# Design review: an antibody Fv against nucleoid-associated protein U27_04817

A glutamate following a pair of glycines in a short loop marked this site on U27_04817, a nucleoid-associated protein from Candidatus Moduliflexota. Beside it lay strands, an acidic loop and helices bearing methionines. All structures and effects on binding described here came from computation, not experiment.

Target sequence: MLKGLGGLGNLANMGNLMKQVQEVQAKLADIEEELAHQVVKGTAGGEMVTVEANGKQEILTVTIDPELLTPEELDMLQDMIVAATNQALEASRDLRVQRMSQLTGGLKIPGLI

Starting Fv: VH: QVQLQESGAELVRPGASVKLSCKASGYTSTSRSFNWVKQRPGQGLEWIGNIITENGTMNYNQKFKDKATLTVDKSSNTAYIQLSSPTSEDSAVYYCTRIKPASAYWGQGTTLTVSA VL: DIQLTQSPALMSASPGEKVTMTCSASSSKTPIYWYQQKPRSSPKPWIYLNKKLASGVPARFSGSGSGTSYSLTISSMEAEDAATYYCQQIFIRPYTFGGGTKLELK

A model of the two together, with the target as the first chain:
Amino acid sequence: MLKGLGGLGNLANMGNLMKQVQEVQAKLADIEEELAHQVVKGTAGGEMVTVEANGKQEILTVTIDPELLTPEELDMLQDMIVAATNQALEASRDLRVQRMSQLTGGLKIPGLI
Amino acid sequence: QVQLQESGAELVRPGASVKLSCKASGYTSTSRSFNWVKQRPGQGLEWIGNIITENGTMNYNQKFKDKATLTVDKSSNTAYIQLSSPTSEDSAVYYCTRIKPASAYWGQGTTLTVSA
Amino acid sequence: DIQLTQSPALMSASPGEKVTMTCSASSSKTPIYWYQQKPRSSPKPWIYLNKKLASGVPARFSGSGSGTSYSLTISSMEAEDAATYYCQQIFIRPYTFGGGTKLELK
Repeated sequence: MLKGLGGLGNLANMGNLMKQVQEVQAKLADIEEELAHQVVKGTAGGEMVTVEANGKQEILTVTIDPELLTPEELDMLQDMIVAATNQALEASRDLRVQRMSQLTGGLKIPGLI
Repeated sequence: QVQLQESGAELVRPGASVKLSCKASGYTSTSRSFNWVKQRPGQGLEWIGNIITENGTMNYNQKFKDKATLTVDKSSNTAYIQLSSPTSEDSAVYYCTRIKPASAYWGQGTTLTVSA
Repeated sequence: DIQLTQSPALMSASPGEKVTMTCSASSSKTPIYWYQQKPRSSPKPWIYLNKKLASGVPARFSGSGSGTSYSLTISSMEAEDAATYYCQQIFIRPYTFGGGTKLELK
């Protein structure tokens, strides 16, 4: 808005911007810690396979109905694990995007997601 | 052997809330889920949603999210479906089911009639 | 959502004819359950996981499928096989059904 942001005005604005950047970085660290303790789930096969992940896309548990544990069902079991895992990871990404959007006021920042 | 006993037929007026039940017997695990399925006369089958007995987690078909409320009583191994503000479109047979990889169990169905 | 399309919606067969009906899924590698329903009765489990016959189902029934196309086959039609057959997927919520195939005795 103001032309002539040189001299002291320019230095004060730069100092305010650096403070804002530092505040975002501190909140990001808090958000990352928060996400590590939030759990999301993916399921496949009528909940016969359930995968839990945290908000940092780390897989925590895999739960499988024992009736799927036969050689005849191996390929289907593998497909269900893949589907449940991808669903959990998608939920994890969505959780992170939602929290980061709250930090940035809705701006998409490459690499932050 | 798992058996699913559903509640009896219901006749209700429009807008009168209704709650149907499904009791499982021969079932000892709290990790089992109850599924609900709707069938209108002369029409196909629609999955309404399910509820996991162990923790009460509910999953709804989006079509029914504002119509149906699923609950479960762990101690009696009984699932419930409550239908809000019933209309003639809610007149149907309601089935409870439980599905495992090599088995499936269906209740006998509960006929709900919503009078004009 | 995984959509299931059954075809044909209506068919008839004479005793002894081979019958095949299909269930097409909008997503590949979708395990399919099949149900038989007669008038005024609840659906009965018929085929699990594409190919496994439920207890008491006659050996003339078989299920198959790969990719997005799944089928129920009756090798030789019997009068008692006249019914409506539904497919269902329970792979990913919502657990959708096909529209059904009504099989009539000719």

Numbering is sequential along each chain, without an antibody scheme. Binder residues carry HC or LC, for heavy or light chain; all others belong to the target.

In the starting model, HC Asn50, HC Ile52, LC Arg93 and LC Tyr95 surrounded that glutamate, Glu47. LC Ile90 and LC Phe91 made backbone hydrogen bonds to the glycine pair, Gly45 and Gly46, while LC Pro31 lay against Met76 and Met80.

## The glycine loop and its flanks

The first mutant combined HC p.Ile52Asn with LC p.Pro31Ile and was predicted to associate more readily than the starting Fv. HC Asn52 replaced a nonpolar contact with a hydrogen bond to Glu47, a natural match for a carboxylate, and LC Ile31 still covered Met76 and Met80. Nearby, the HC Ser33 backbone bonded to Glu47 as HC Asn50 let go. LC Tyr33 and LC Leu49 reached Met48, though some packing at Ala44 and Gly45 was lost. This mutant became the running best.

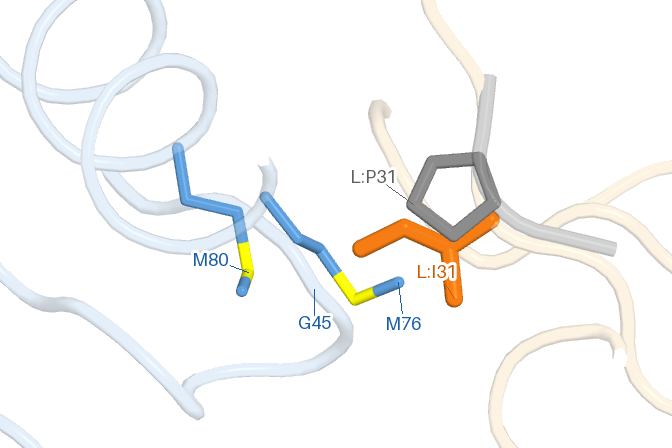
LC p.Pro31Ile near Gly45, Met76 and Met80, with the old side chain gray, the new one orange and target residues blue. In every panel, a dashed line is a polar contact in that particular model; the text counts only contacts that most of the models share.

Binding was evaluated for HC p.Lys100Ala with LC p.Tyr95Lys, which hurt it in the model. Alanine gave up the salt bridge to Glu67, and LC Lys95 only grazed Gly46, where tyrosine had packed and bonded to the backbone. The cost could not be divided between the swaps, and both were dropped.

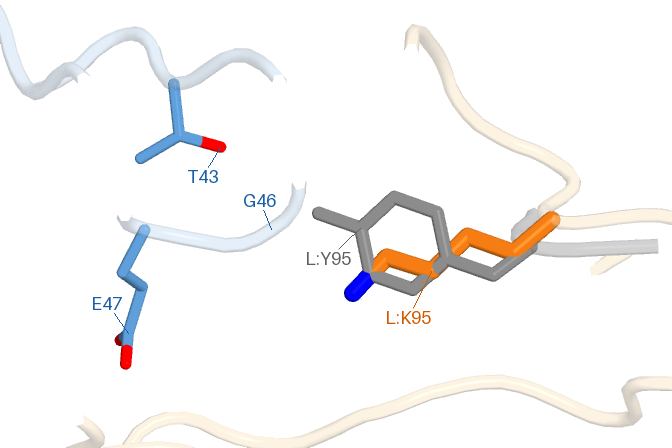
LC p.Tyr95Lys near Thr43, Gly46 and Glu47.

The HC p.Asn55Asp and HC p.Pro101Val mutant was predicted to bind more tightly than the running best. HC Asp55 turned a glancing contact with Lys41 into a salt bridge. HC Val101 kept proline's contacts with Met48, Asp65 and Glu67 but lost Leu68. The new charge pair seemed the likelier source of the gain, and both swaps were carried forward.

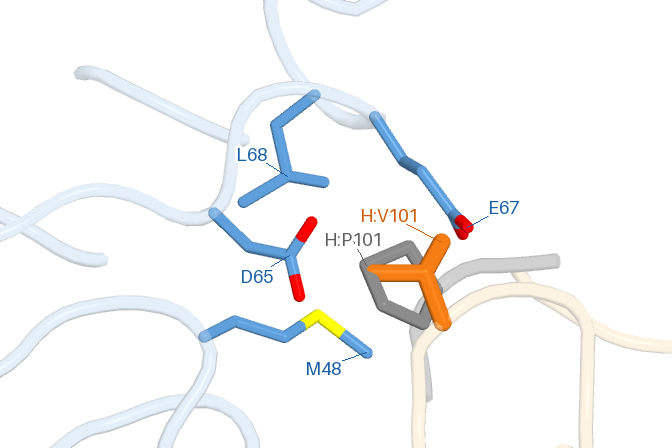
HC p.Pro101Val near Met48, Asp65, Glu67 and Leu68.

With LC p.Ile31Asp, LC p.Ile90Val and LC p.Phe91Leu, predicted association fell far below the running best. LC Asp31 left Met80 and brought a negative charge close to Asp79. LC Val90 lost the backbone bond to Gly46, and LC Leu91 lost the one to Gly45 while still touching the helix. Repulsion and loosened backbone pairing probably both contributed.

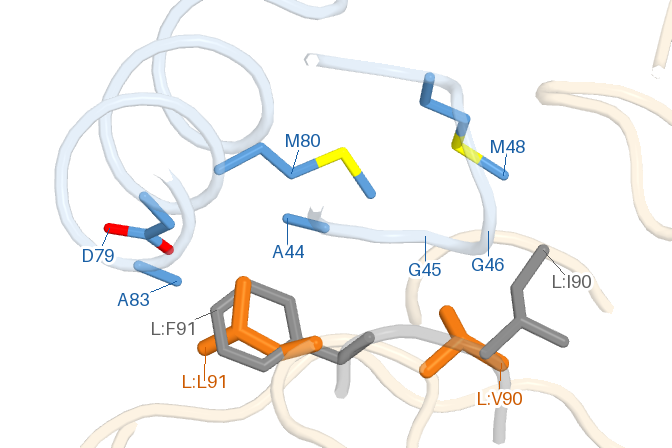
LC p.Phe91Leu and LC p.Ile90Val near the Ala44–Gly46 segment, Met48, Asp79, Met80 and Ala83.

## The edge of the HC footprint

HC p.Ser31Asn with HC p.Phe34Met neither helped nor hurt computed binding. HC position 31 only brushed Glu47 with either side chain, and HC position 34 had no stable contact before or after. Neither swap was kept.

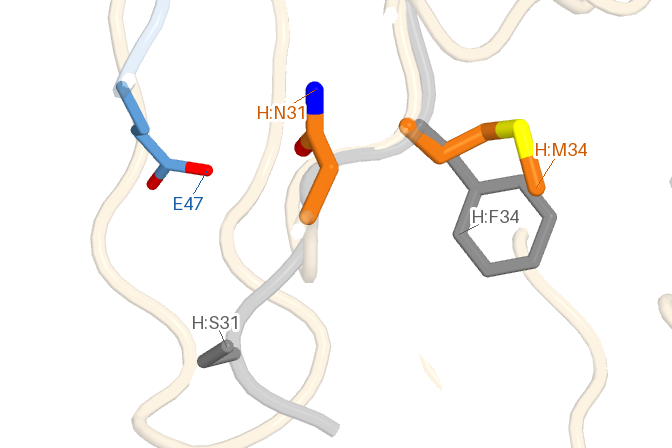
HC p.Ser31Asn and HC p.Phe34Met near Glu47, with the old binder laid onto the new pose.

The mutant pairing HC p.Ser31Asn with HC p.Thr57Ser was expected to bind about as tightly as the running best. HC Ser57 formed a hydrogen bond to Lys41 that threonine had not, while HC Asn31 stayed peripheral. The extra bond brought no evident benefit, and the running best stood.

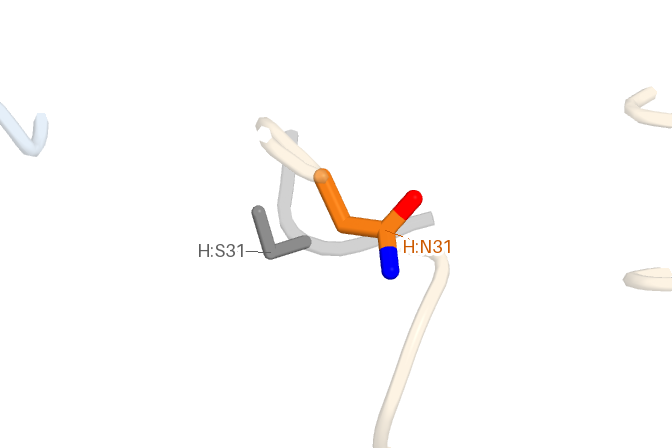
HC p.Ser31Asn, with no target residue close enough to be drawn.

## Lys41, the methionines and the acidic loop

The HC p.Asp55Gly and LC p.Leu49Ile mutant was modelled as associating less readily. Glycine removed the Lys41 salt bridge. LC Ile49 kept Met76 but lost Met48 and Leu68, suggesting that side-chain shape mattered in this patch as well as hydrophobicity.

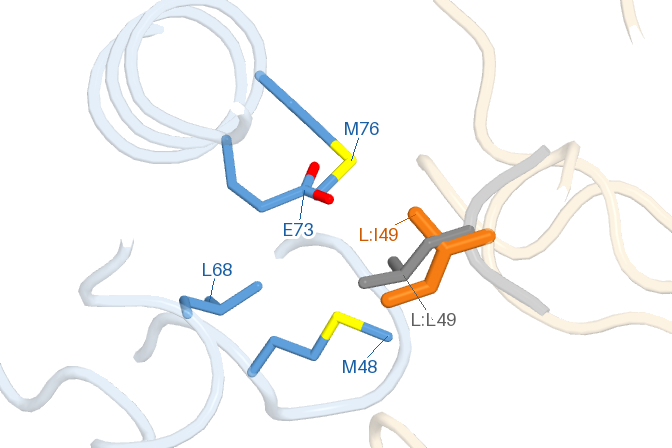
LC p.Leu49Ile near Met48, Leu68, Glu73 and Met76.

Together, HC p.Arg32Asn, HC p.Lys100Val and LC p.Ile92Leu left predicted binding about level and were set aside. HC Asn32 made a backbone hydrogen bond to Glu47, and LC Leu92 skimmed Thr43, Ala83 and Gln87. By now HC Lys100 had only a faint contact with Glu67, so trading it for a faint valine contact with Met48 probably sacrificed little.

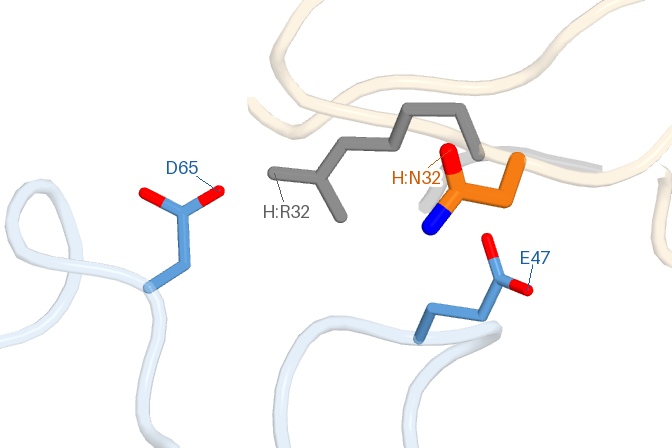
HC p.Arg32Asn near Glu47 and Asp65.

The LC p.Ile90His, LC p.Phe91Asp and LC p.Tyr95Phe mutant was predicted to bind far less tightly. The model could not place it reliably, so no new contacts could be read. The original residues had held the glycine loop, and LC Phe91 had also rested against Asp79, Met80 and Ala83. Aspartate was plausibly a poor match for that acidic and nonpolar surface.

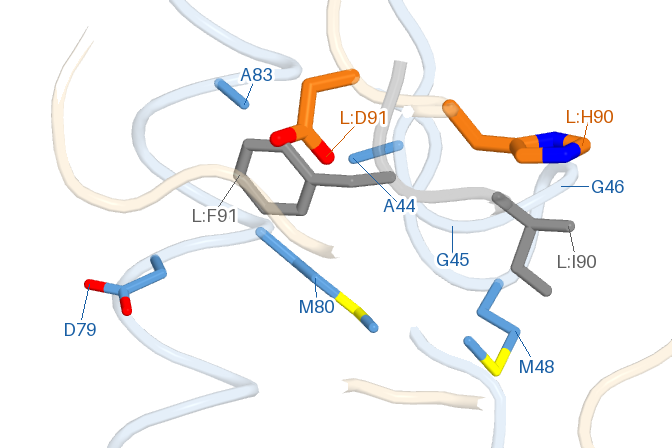
LC p.Phe91Asp and LC p.Ile90His near the Ala44–Gly46 segment, Met48, Asp79, Met80 and Ala83.

With HC p.Ala102Ser and LC p.Thr30Ser, computed association matched the running best, which was retained. HC Ser102 bonded to Glu67 through both backbone and side chain, where alanine had made slight contact, and LC position 30 stayed off the target. The new bonds may merely have replaced bonds to water.

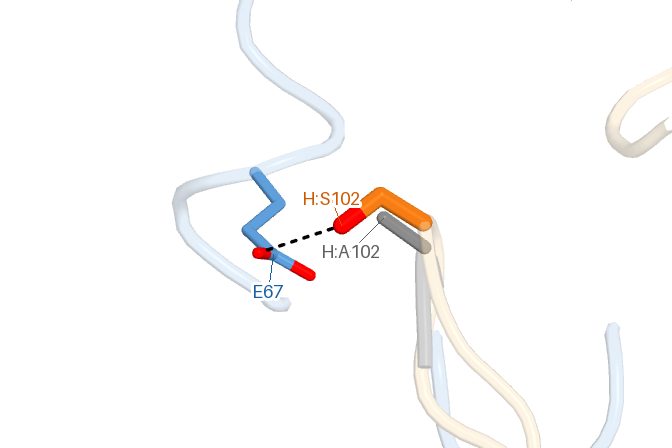
HC p.Ala102Ser near Glu67.

Binding was next evaluated for HC p.Glu54Lys, HC p.Thr57Ser and HC p.Ser103Asn, which helped it in the model. HC Ser57 again bonded to Lys41, HC Arg32 settled against Glu47, and LC Tyr95 regained a bond to the Gly46 backbone. Neither HC Lys54 nor HC Asn103 had a stable contact, and HC Ser57 had earlier appeared without benefit, so the contacts did not fully explain the gain. A more positive binder may have suited this acidic site. All three swaps entered the running best.

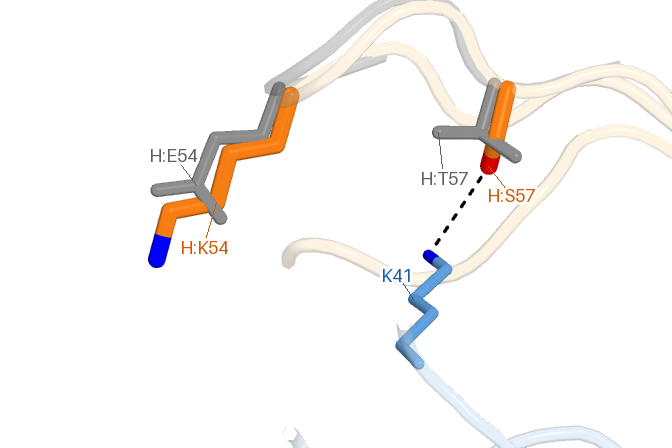
HC p.Thr57Ser and HC p.Glu54Lys near Lys41.

## Around Glu47 and Met76

The HC p.Ser33Leu and LC p.Leu49Ala mutant was expected to bind far less tightly than the running best. HC Leu33 touched Gly46 and Glu47 but lost serine's hydrogen bonds to the glutamate. LC Ala49 scarcely reached Met76, where leucine had spanned Met48, Leu68, Glu73 and Met76. HC Arg32 also lost Glu47 and a salt bridge to Asp65, and LC Tyr33 left Met48, so both polar and nonpolar parts of the interface suffered.

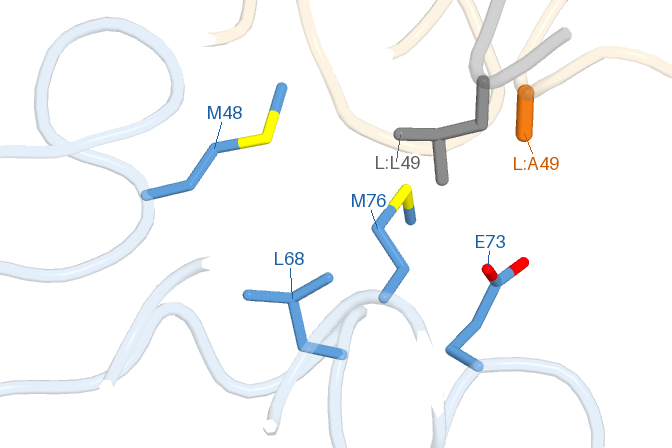
LC p.Leu49Ala near Met48, Leu68, Glu73 and Met76.

HC p.Ser31His with LC p.Ile31Tyr gave a mutant predicted to associate less readily. HC His31 lost only a marginal contact with Glu47. LC Tyr31 kept both methionines and added packing and a hydrogen bond at Asp79. The contacts did not explain the decline, although the ring may have been too bulky.

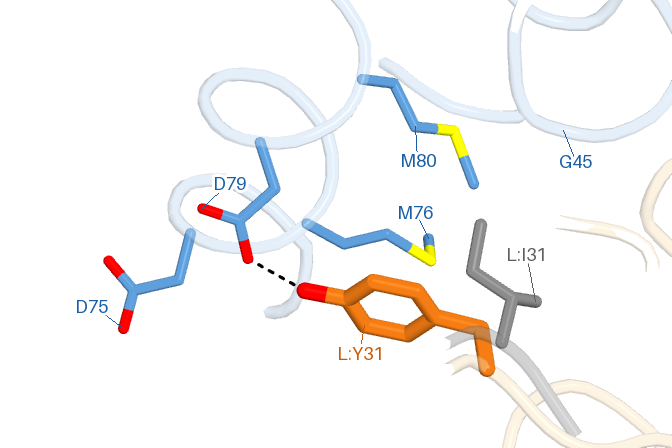
LC p.Ile31Tyr near Gly45, Asp75, Met76, Asp79 and Met80.

The combination of HC p.Ser31Asn, HC p.Lys100Val and LC p.Tyr95Leu made no clear difference to computed binding and was not adopted. Both HC positions remained marginal, and LC Leu95 gave up tyrosine's packing and hydrogen bond at Gly46. Those contacts therefore seemed dispensable, which suggested that the earlier LC Lys95 mutant had suffered from something else, perhaps its added charge or its partner swap.

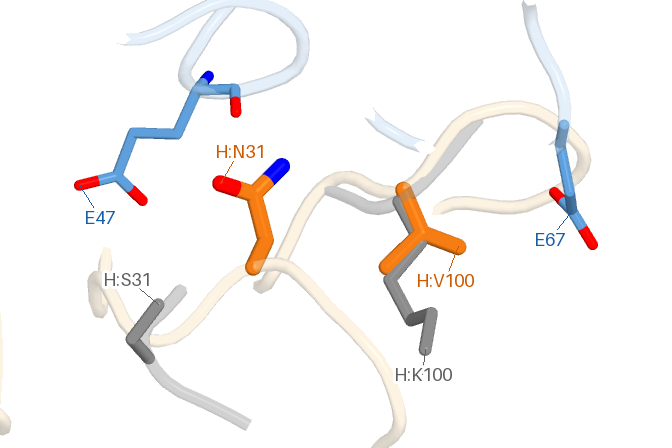
HC p.Lys100Val and HC p.Ser31Asn near Glu47 and Glu67.

The HC p.Ser33Arg and LC p.Tyr95Arg mutant was modelled as binding far less tightly. HC Arg33 formed a salt bridge with Glu47, but the hydrogen bonds from HC Ser33 and HC Asn52 disappeared, as did the HC Arg32 contacts with Glu47 and Asp65. LC Arg95 hardly met Gly46. Like leucine before it, arginine at HC position 33 probably crowded a space suited to a small polar residue.

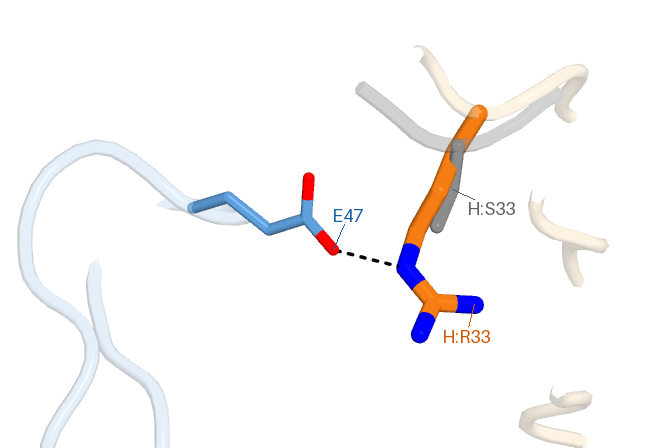
HC p.Ser33Arg near Glu47.

## Lys41 and the LC contacts

With HC p.Asp55Leu, LC p.Lys29Arg and LC p.Arg93Glu, predicted association was weaker than for the running best. HC Leu55 lay against Lys41 without pairing its charge, and the HC Ser57 bond went too. LC Arg29 preserved the salt bridge to Asp79 but not the packing, while LC Glu93 lost arginine's hydrogen bonds to Thr43 and Gln87. Any of these losses could have contributed.

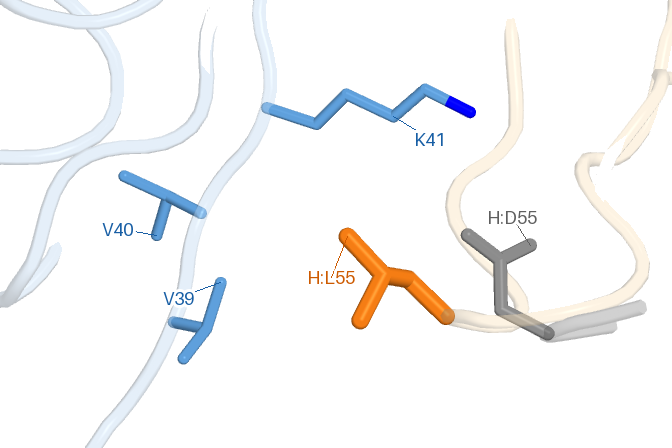
HC p.Asp55Leu near Val39, Val40 and Lys41.

Binding was evaluated for HC p.Asp55Ser with LC p.Ile90Asn, which lowered it in the model. LC Asn90 kept the backbone bonds to both glycines and the packing at Gly45. HC Ser55 lost the Lys41 salt bridge, and HC Ser57 lost its hydrogen bond, making the release of Lys41 the likelier cause.

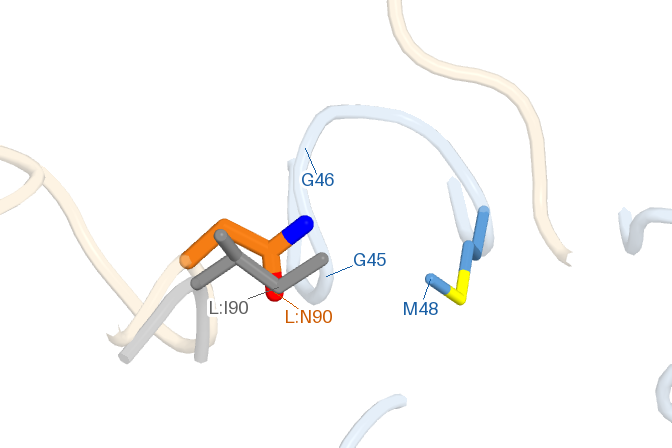
LC p.Ile90Asn near Gly45, Gly46 and Met48.

## The whole interface

The overall best carried HC p.Ile52Asn, HC p.Glu54Lys, HC p.Asn55Asp, HC p.Thr57Ser, HC p.Pro101Val, HC p.Ser103Asn and LC p.Pro31Ile. It was predicted to bind far better than the starting Fv, with a confidently modelled interface.

Final Fv: VH: QVQLQESGAELVRPGASVKLSCKASGYTSTSRSFNWVKQRPGQGLEWIGNINTKDGSMNYNQKFKDKATLTVDKSSNTAYIQLSSPTSEDSAVYYCTRIKVANAYWGQGTTLTVSA VL: DIQLTQSPALMSASPGEKVTMTCSASSSKTIIYWYQQKPRSSPKPWIYLNKKLASGVPARFSGSGSGTSYSLTISSMEAEDAATYYCQQIFIRPYTFGGGTKLELK

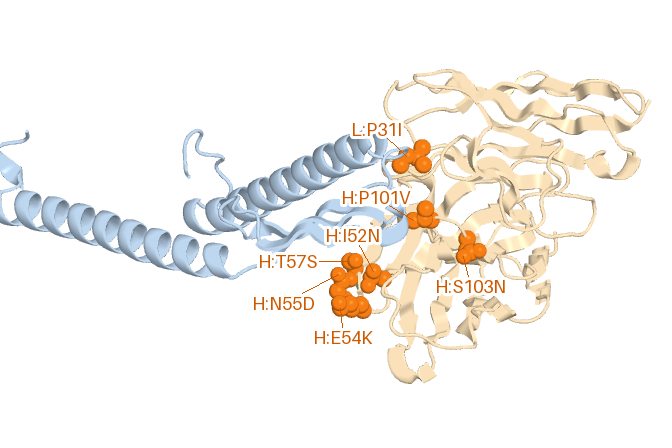
The whole final complex, with the target pale blue, the binder pale orange and side chains that differ from the start as orange spheres.

No swap was tested alone, so the preferences at each position remained inferences. The predictions favored small, neutral hydrogen-bond donors at Glu47, supplied by HC Ser33 and HC Asn52, and a carboxylate at HC position 55 facing Lys41. Every mutant that removed that aspartate fared worse.

They also favored backbone pairing of LC positions 90 and 91 with the glycine loop, with LC Phe91 against Met80 and Ala83. The methionine patch was best served by medium aliphatic side chains, LC Ile31 and LC Leu49, with HC Val101 beside Met48. Basic residues met the surrounding acids: HC Arg32 at Asp65, LC Lys29 at Asp79 and LC Lys52 at Glu73. HC positions 31 and 100 tolerated asparagine and valine, respectively, and extra hydrogen bonds at the rim did not reliably help.

The predictions argued against bulk at HC position 33, acids at LC positions 31 and 91 near Asp79, shorter reach at LC position 49 and, more tentatively, positive charge at LC position 95.